Side-chain swaps in an antibody Fv modelled against an aphid ubiquitin-like protein

The target was a ubiquitin-like domain-containing protein from Aphis gossypii.

Target sequence: MAESKGDAPENRITIKVESSIVGHYDTVFYSMKKTSKIQILMNAYCERTGFDIRSIRFVFNNRVISERVTPSFLEMEDGSEIYVHRAQGGPDDYNNLYLL

Starting Fv, with heavy chain (HC) and light chain (LC) each numbered sequentially: VH: EVKLHQSGAELVNPGASVKISCKAPGYDIDDTYIEWVKQRPGHGLEWIGEIFPGLESINYNEKFKDKATFTADTSSNTAYMQLSSLTSDDSAVYYCAKLVFRYWGQGTTVTVSS VL: DIELTQSPSSMYASLGERVTITCKASQDVSGRLNWFQQKPGKSPKTLIYHANNLQDGVPSRFSGSGSGQDYSLIISSLEFEDMGIYYCLQFYSLPLTFGGGTKLELK

Co-folded model of the target and the binder:
Amino acid sequence: MAESKGDAPENRITIKVESSIVGHYDTVFYSMKKTSKIQILMNAYCERTGFDIRSIRFVFNNRVISERVTPSFLEMEDGSEIYVHRAQGGPDDYNNLYLL
Amino acid sequence: EVKLHQSGAELVNPGASVKISCKAPGYDIDDTYIEWVKQRPGHGLEWIGEIFPGLESINYNEKFKDKATFTADTSSNTAYMQLSSLTSDDSAVYYCAKLVFRYWGQGTTVTVSS
Amino acid sequence: DIELTQSPSSMYASLGERVTITCKASQDVSGRLNWFQQKPGKSPKTLIYHANNLQDGVPSRFSGSGSGQDYSLIISSLEFEDMGIYYCLQFYSLPLTFGGGTKLELK
């Protein structure tokens, strides 16, 4: 979406979310503030796709990202890509494998 | 328990506007879609549109883009739908819902007097 | 727009009977489909979300199945309180759309 509520353009980025899950290849774009937690994007994605957030991984620059970080922390820029994969070993894997 | 609480029934004149509120106590409306639905007898359920406040994302059904306006106040954790230029066709029950309709408000009856 | 066709539009069934209500989408909705029950004067109540997940507080006699374009709501043994109108909804693509409803009446 091109419209925003009064924020300067440099505070927002568009993030491409791309599923690599077999049978569920999809691309969705989200515009959000760089200071907002990635949790917002993850919630919107899971709400619409029906994936359980614990069953998938969100990957940026080949690293699994936590819902608690922000685009600013990850140094994301406009057009940054997040890839979605299935979790390998169960719910605990995405909580324990990567330190951010 | 998840509850959506909507504002009370409205009796309004043709040509007026009405603003319906939808409050989600205990939940931050910033990180979910809030959906709006119209129901008239004989017309089933119609999706009016949605707002995701944290993403600043609003999607209107084309049928309602000139009728409905969505806003949200995250400090009061309340979503709003304003209906403008009311006619008798706008007399209906209006619902809000969240989490892709897993939770529904109790409905707000709008009656446009003749 | 994705059209949802519910069948039947209305039906009578006896207590204890197995009831099946279908919802056919005009295109693949990939399991992004919910089922609701509505009783007169009440808001819709969610029964099944994402095709086959039972909503909390809904009796286990309700279940959902299907994929692609073809979905079903099943009541394994009909009870008196199950009378009402049943709707499906797709949320695969905008605009979100509802089925026309299935009125279930006790015989």
């Amino acid at each position: 979406m091109a419209e925003s509520k009064g924020d300067a353009p440099e505070n927002r980025i568009t993030i491409k979310v791309e599923s690599s899950i077999v049978g569920h290849y999809d691309t969705v774009f989200y515009s959000m503030k760089k200071t907002s937690k990635i949790q917002i994007l993850m919630n919107a994605y899971c709400e619409r796709t029906g994936f359980d957030i614990r069953s998938i991984r969100f990957v940026f620059n080949n690293r699994v990202i936590s819902e608690r970080v922000t685009p600013s922390f990850l140094e994301m820029e406009d057009g940054s890509e997040i890839y979605v994969h299935r979790a390998q070993g169960g719910p605990d894997d995405y909580n324990n494998l990567y330190l951010l | 328990e998840v509850k959506l609480h909507q504002s009370g029934a409205e009796l309004v004149n043709p040509g007026a506007s009405v603003k319906i509120s939808c409050k989600a106590p205990g939940y931050d409306i910033d990180d979910t879609y809030i959906e709006w639905v119209k129901q008239r007898p004989g017309h089933g359920l119609e999706w009016i549109g949605e707002i995701f406040p944290g993403l600043e994302s609003i999607n209107y059904n084309e049928k309602f883009k000139d009728k409905a306006t969505f806003t949200a106040d995250t400090s009061s954790n309340t979503a709003y739908m304003q209906l403008s230029s009311l006619t008798s066709d706008d007399s209906a029950v209006y619902y809000c819902a969240k989490l892709v309709f897993r939770y529904w408000g109790q409905g707000t009856t709008v009656t446009v007097s003749s | 727009d994705i059209e949802l066709t519910q069948s039947p539009s209305s039906m009578y069934a006896s207590l204890g009977e197995r009831v099946t209500i279908t919802c056919k989408a005009s295109q693949d909705v990939s399991g992004r489909l919910n089922w609701f029950q509505q009783k007169p004067g009440k808001s819709p109540k969610t029964l099944i979300y994402h095709a086959n997940n039972l909503q909390d507080g809904v009796p286990s006699r309700f279940s959902g199945s299907g994929s692609g374009q073809d979905y079903s709501l099943i009541i394994s043994s009909l009870e008196f309180e199950d009378m009402g109108i049943y709707y499906c909804l797709q949320f695969y693509s905008l605009p979100l759309t509802f089925g026309g409803g299935t009125k279930l009446e006790l015989k």

All structures and binding outcomes described here were predicted by computer rather than measured.

1. HC Glu56Arg sent computed binding down sharply from that of the starting design. In CDR-H2, Glu56 had formed salt bridges with target Arg12 and Lys33, and the variant could not be placed reliably on the target. In this starting arrangement, a positive side chain facing those basic residues probably turned attraction into repulsion.

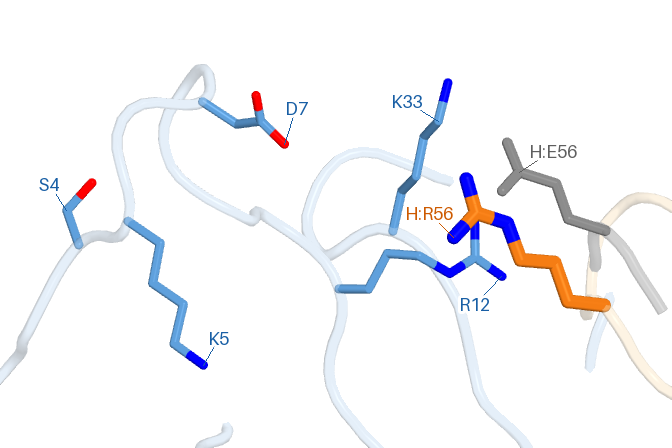
HC Glu56Arg near target Arg12 and Lys33, with the old side chain in gray, the new one in orange and target residues in blue. Dashes in these pictures mark polar contacts in a single prediction; some don't hold up in repeat predictions, and the text doesn't count them.

2. HC Asp31Lys/LC Arg32Asn was expected to hurt badly, and gave no dependable binding mode. HC Asp31, in CDR-H1, had only grazed target Ile40, Asn43 and Glu47. LC Arg32, in CDR-L1, had paired with target Asp26 and rested against Thr49. One swap reversed a charge and the other removed one, and their effects could not be separated.

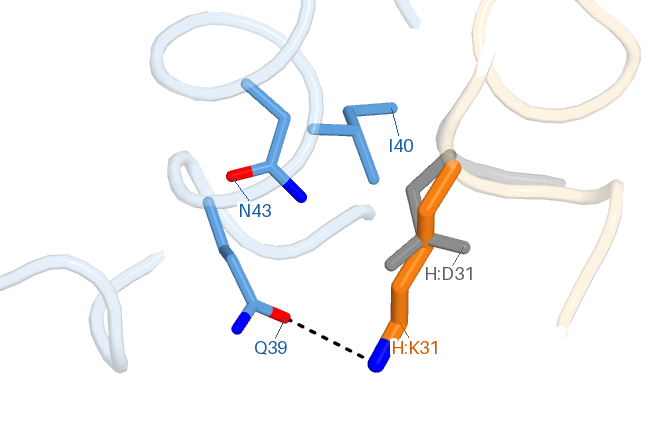
HC Asp31Lys with target Gln39, Ile40 and Asn43.

3. With HC Glu50Leu, computed binding fell steeply. Glu50 in CDR-H2 had made a salt bridge to Arg48 on the target helix, and the model found no trustworthy placement without it. Leucine cannot balance a charge, so the swap probably deprived the arginine of an important partner.

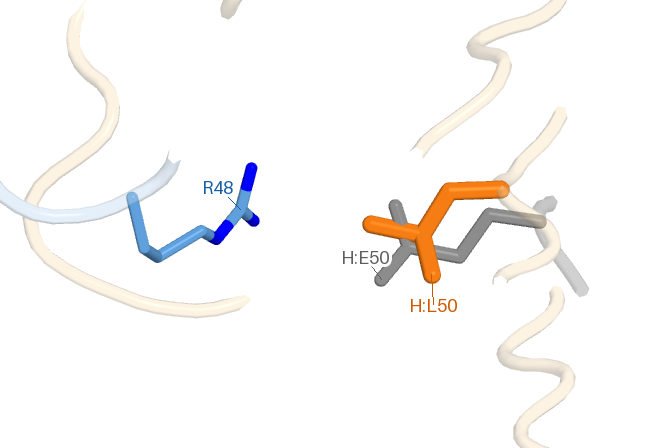
HC Glu50Leu with target Arg48.

4. HC Thr32Ser/Glu56Arg also brought a large drop in computed binding, with no well-defined complex. Thr32 in CDR-H1 had hydrogen-bonded to target Glu47, and serine retains a hydroxyl capable of that role. Because Glu56Arg alone had been enough for such a drop, the variant revealed little about position 32.

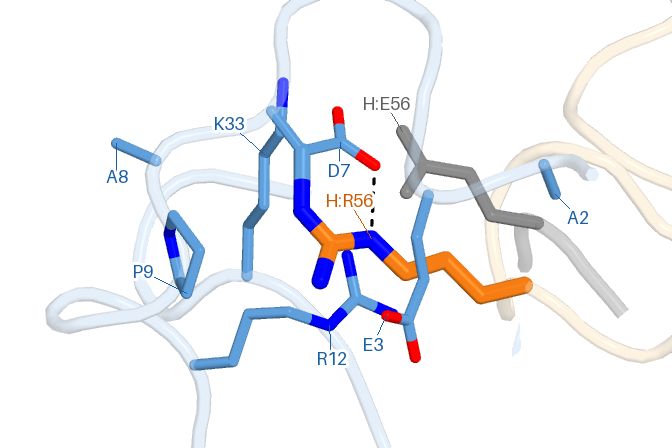
HC Glu56Arg near target Asp7, Pro9, Arg12 and Lys33.

5. HC Leu99Tyr was expected to hurt severely. Leu99 in CDR-H3 had lain against target Glu47 and hydrogen-bonded to it through the backbone, whereas the variant's position on the target was uncertain. Tyrosine has the same backbone groups, so its larger, rigid ring was the likelier problem beside the helix.

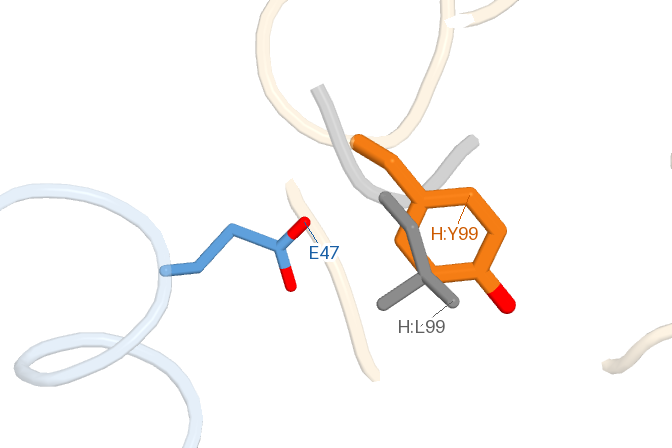
HC Leu99Tyr with target Glu47.

6. LC Arg32His left computed binding about level. Histidine gave up the salt bridge to target Asp26, but stayed against Thr49 and hydrogen-bonded to its backbone. As the Fv shifted, HC Asp31 gained a backbone hydrogen bond to target Asn43, while LC Phe91 lost its contact with target Arg48. The salt bridge therefore appeared replaceable. The starting design remained the running best.

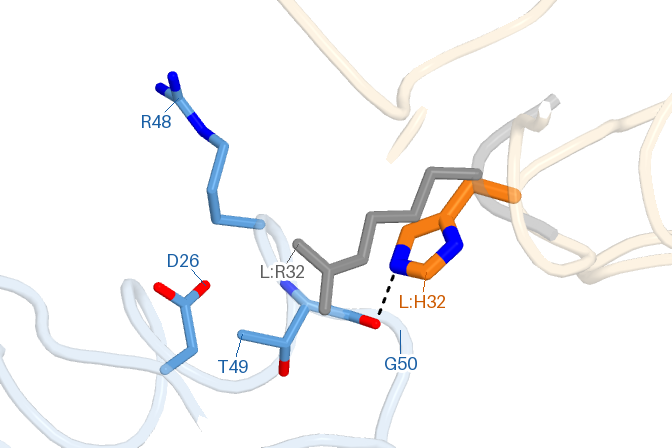
LC Arg32His with target Asp26, Arg48, Thr49 and Gly50.

7. Computed binding went up with HC Asp28Ser/Gly54Tyr, which became the running best. Position 28 in CDR-H1 had no lasting target contact before or after. In CDR-H2, Gly54 had merely brushed target Ile40, whereas Tyr54 packed against it, hydrogen-bonded to Ser36 and bonded to Arg12 through its own backbone.

The Fv also moved, forming hydrogen bonds from HC Tyr33 to target Tyr30 and from HC Leu55 and Glu56 to target Ser31. It lost the salt bridges from HC Glu35 to target Arg48 and from HC Glu56 to target Lys33, along with the bond from HC Leu55 to target Arg12. Covering the hydrophobic Ile40 and engaging the strand plausibly outweighed these losses, although neither swap was tested alone.

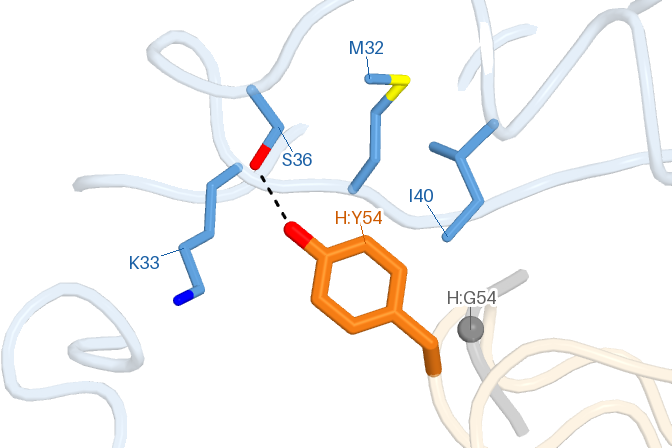
HC Gly54Tyr with target Met32, Lys33, Ser36 and Ile40, the old binder overlaid on the new pose.

8. HC Tyr33Asn drove computed binding far below the running best and left no credible docked structure. From CDR-H1, Tyr33 had stretched across target Ala44, Glu47 and Arg48, with a hydrogen bond to Tyr30 and a backbone bond to Glu47. Asparagine was probably too short and polar to cover the helix while reaching the neighbouring strand.

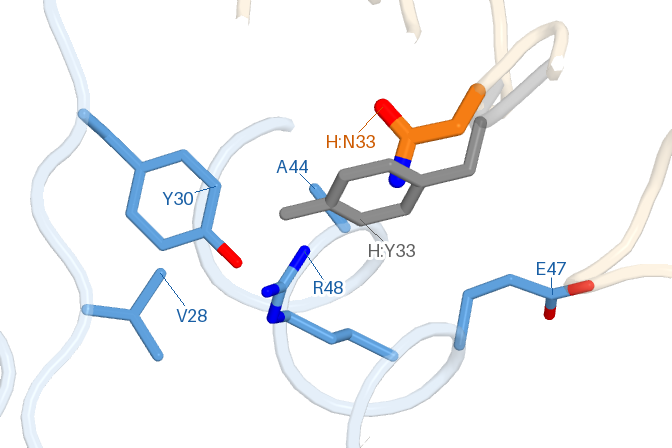
HC Tyr33Asn with target Val28, Tyr30, Ala44, Glu47 and Arg48.

9. HC Arg102Leu was expected to help and was carried forward. Neither residue at this CDR-H3 position touched the target consistently. Elsewhere, HC Ser57, LC Gln27 and LC Arg32 gained hydrogen bonds to the backbones of target Phe29, Gly23 and Gly50, respectively, while LC Tyr92 lost its bond to Gly23. Direct contacts did not explain the gain, which may have come from a change in how the loop sat.

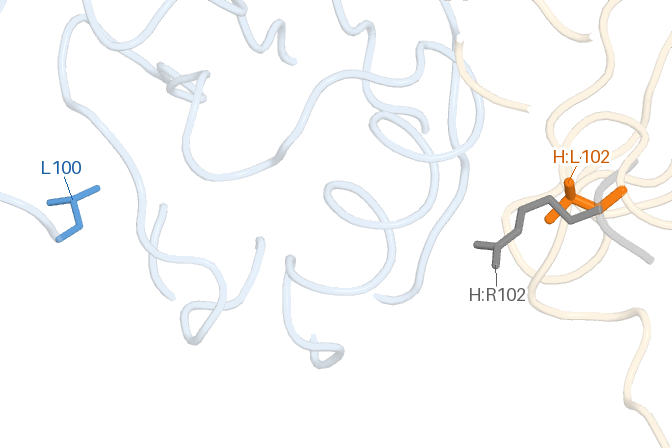
HC Arg102Leu with target Leu100.

10. HC Asp30Ser/Ser57Tyr lowered computed binding greatly. Position 30 in CDR-H1 stayed clear of the target. Ser57 in CDR-H2 had hydrogen-bonded to the backbone of target Phe29 and packed against Tyr30, but Tyr57 only skimmed Val28 and Phe29. HC Glu56 also traded packing against target Ser31 for Arg12, and HC Glu50 lost packing against target Arg48. A small hydroxyl-bearing residue may fit the strand better than a large ring, though the paired swaps left this unproven.

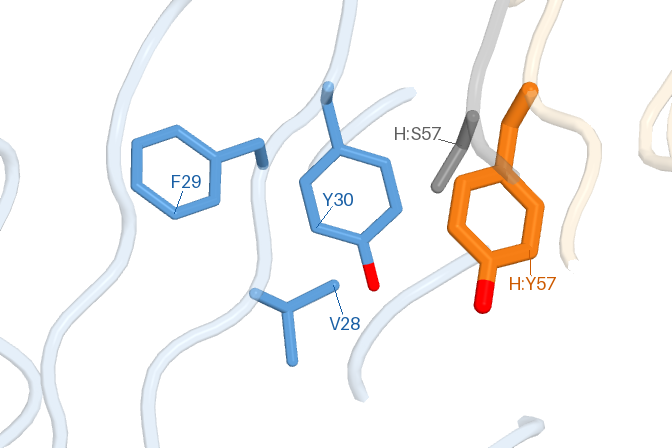
HC Ser57Tyr with target Val28, Phe29 and Tyr30.

11. For LC Arg32Tyr, computed binding went down by a wide margin, and no reliable complex emerged. In the running best, Arg32 hydrogen-bonded to the backbones of target Thr49 and Gly50 and lay against Gly50 and Phe51. Backbone carbonyls at the end of a helix are good partners for hydrogen-bond donors. Since histidine had been tolerated earlier, tyrosine's longer rigid shape seemed a likelier cause than the lost charge.

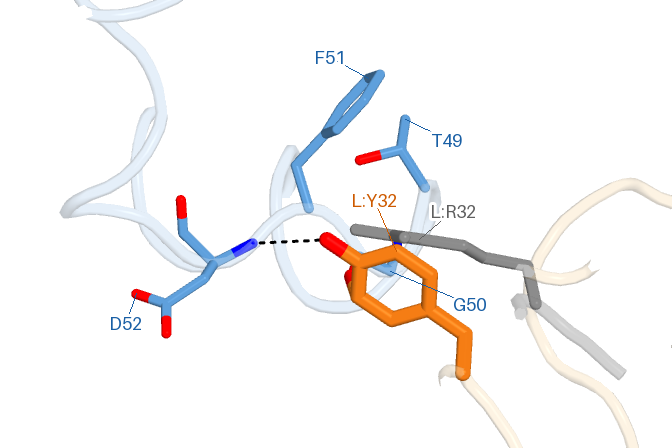
LC Arg32Tyr with target Thr49, Gly50, Phe51 and Asp52.

12. HC Glu56Arg/Leu99Gly raised computed binding and became the running best. Arg56 replaced the salt bridge to target Arg12 with packing against that residue, despite their like charges, and stayed against Ser31. Leu99 by now only grazed target Glu47, as did Gly99, and LC Arg32 lost its bond to target Thr49.

Arginines can pack together through their long chains and flat guanidinium groups. The contrast with variant 1 may have arisen because position 56 no longer paired with target Lys33 after the shift in variant 7. This variant alone could not apportion the gain between its swaps.

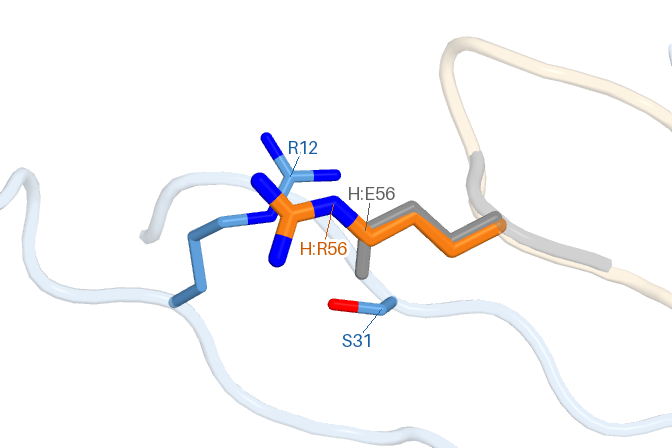
HC Glu56Arg with target Arg12 and Ser31.

13. HC Tyr33Leu/Ser57Pro was expected to hurt. Leu33 still packed against target Glu47 and Arg48 and made a backbone bond to Glu47, but lacked tyrosine's contacts with Ala44 and Tyr30. Pro57 stayed against target Tyr30 without bonding to Phe29. HC Tyr54 gained contacts with target Met32 and Lys33, while LC Phe91 and Tyr92 lost contacts with target Thr49, His24 and Phe51. Each swap removed a hydroxyl and a hydrogen bond to the strand, so either could have contributed.

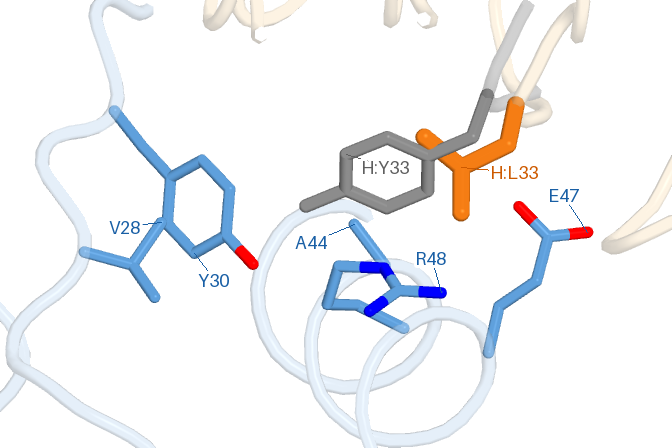
HC Tyr33Leu with target Val28, Tyr30, Ala44, Glu47 and Arg48.

14. Computed binding dropped sharply with the reversion HC Arg56Glu. Glutamate restored the salt bridge to target Arg12 and kept the contact with Ser31, and LC Arg32 regained its bond to target Thr49. With Gly99 unchanged, this comparison showed that the model favored arginine at position 56 in this background. Its packing against target Arg12 may have mattered more than charge pairing, but the contacts did not account for so large a difference.

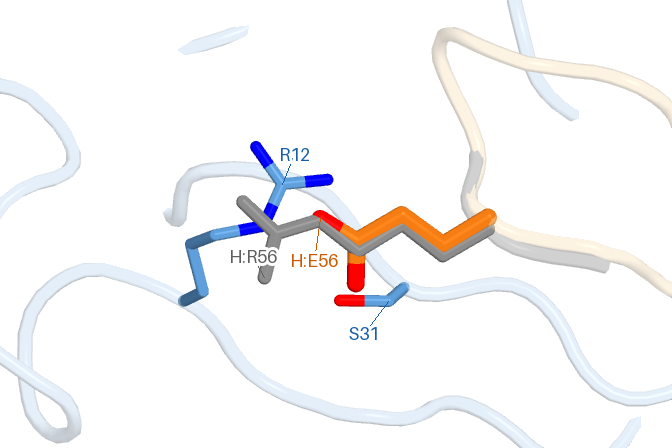
HC Arg56Glu with target Arg12 and Ser31.

15. LC Ser93Ala/Leu94Val made little difference to computed binding and was not kept. In CDR-L3, position 93 lost a marginal contact with target Asp26. Leu94 had packed against target Asp26 and Arg48 and made a backbone bond to Asp26, whereas the shorter valine only brushed Arg48. New bonds from LC Arg32 to target Thr49 and from LC Tyr92 to target Gly23 may have offset these and other losses.

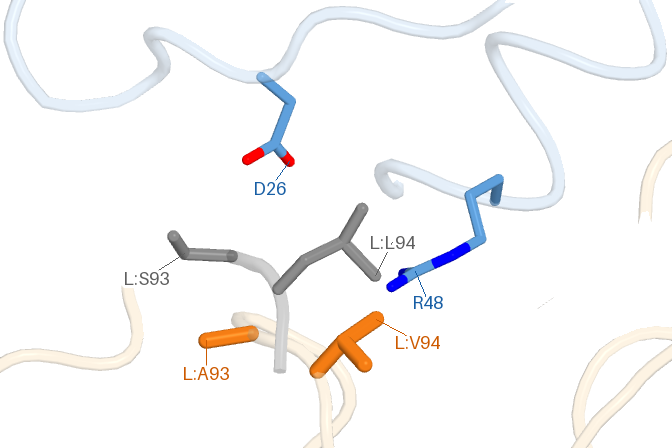
LC Ser93Ala/Leu94Val with target Asp26 and Arg48.

16. LC Tyr92Gln was expected neither to help nor to hurt appreciably, so the running best stood. Tyr92 in CDR-L3 had packed against target Gly23, His24 and Phe51, with a backbone bond to His24. Glutamine instead hydrogen-bonded to the Gly23 backbone, and LC Arg32 switched its bond from target Gly50 to Thr49. This loop region seemed to accept a polar contact in place of aromatic packing.

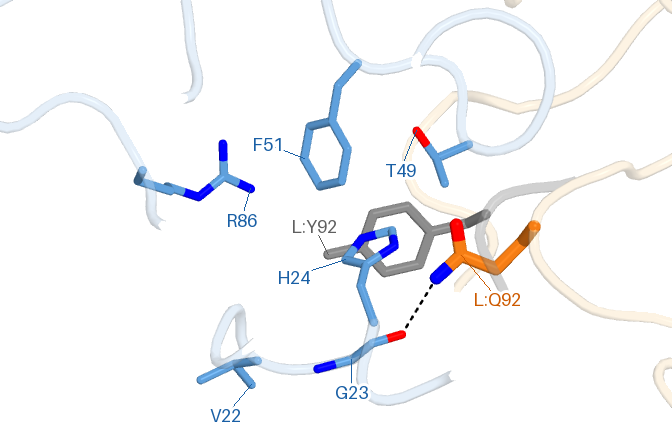
LC Tyr92Gln with target Gly23, His24, Thr49 and Phe51.

17. The double reversion HC Tyr54Gly/Arg56Glu took computed binding down and was not kept. Gly54 lost the backbone bond to target Arg12 and hardly met Ile40. The Fv shifted, and Glu56 again formed salt bridges with target Arg12 and Lys33. HC Leu55 regained its bond to target Arg12 and HC Asp31 engaged target Asn43, but hydrogen bonds to target Phe29, Tyr30 and Ser31 disappeared. The drop was milder than for Arg56Glu alone, suggesting that positions 54 and 56 were coupled, with glutamate better suited to the arrangement seen with Gly54.

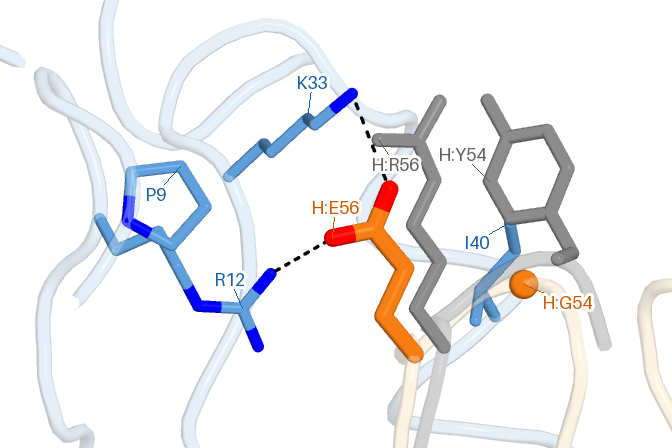
HC Tyr54Gly/Arg56Glu with target Pro9, Arg12, Lys33 and Ile40, the old binder overlaid on the new pose.

The best design overall was variant 12, which carried HC Asp28Ser/Gly54Tyr/Glu56Arg/Leu99Gly/Arg102Leu and an unchanged LC. Its computed binding was far above that of the starting design, and its interface was modelled with confidence.

Final sequence: VH: EVKLHQSGAELVNPGASVKISCKAPGYSIDDTYIEWVKQRPGHGLEWIGEIFPYLRSINYNEKFKDKATFTADTSSNTAYMQLSSLTSDDSAVYYCAKGVFLYWGQGTTVTVSS VL: DIELTQSPSSMYASLGERVTITCKASQDVSGRLNWFQQKPGKSPKTLIYHANNLQDGVPSRFSGSGSGQDYSLIISSLEFEDMGIYYCLQFYSLPLTFGGGTKLELK

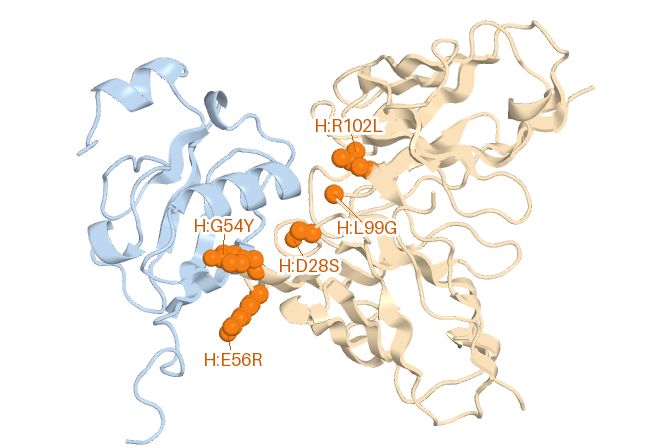
The final complex, with the target in pale blue, the binder in pale orange and side chains that differ from the start as orange spheres.

The predictions favored a binder that covered the target helix from Ile40 to Thr49 while hydrogen-bonding to the strand at Phe29 to Ser31. At the helix, they favored an acidic HC Glu50 opposite target Arg48 and a long aromatic HC Tyr33 reaching target Tyr30. HC Phe52, Tyr54 and Leu55 supplied hydrophobic cover for target Ile40, and HC Thr32 and Val100 met target Glu47. Along the strand, the preferred design had a small, polar serine at HC 57.

The choice at HC 56 depended on context. Glutamate was favored in the starting arrangement, where it paired with target Arg12 and Lys33, but arginine was favored alongside HC Tyr54 and Gly99. Leucine was preferred to arginine at HC 102 despite making no steady contact. On the LC, position 32 accepted arginine or histidine as a partner for the target backbone around Thr49, and positions 92 to 94 tolerated the swaps tried.

The predictions argued against removing the acid at HC 50, shortening HC Tyr33, or placing tyrosine at HC 99, at LC 32 or, less certainly, at HC 57. They also argued against choosing a side chain by charge alone, without regard to how its loop sat on the target.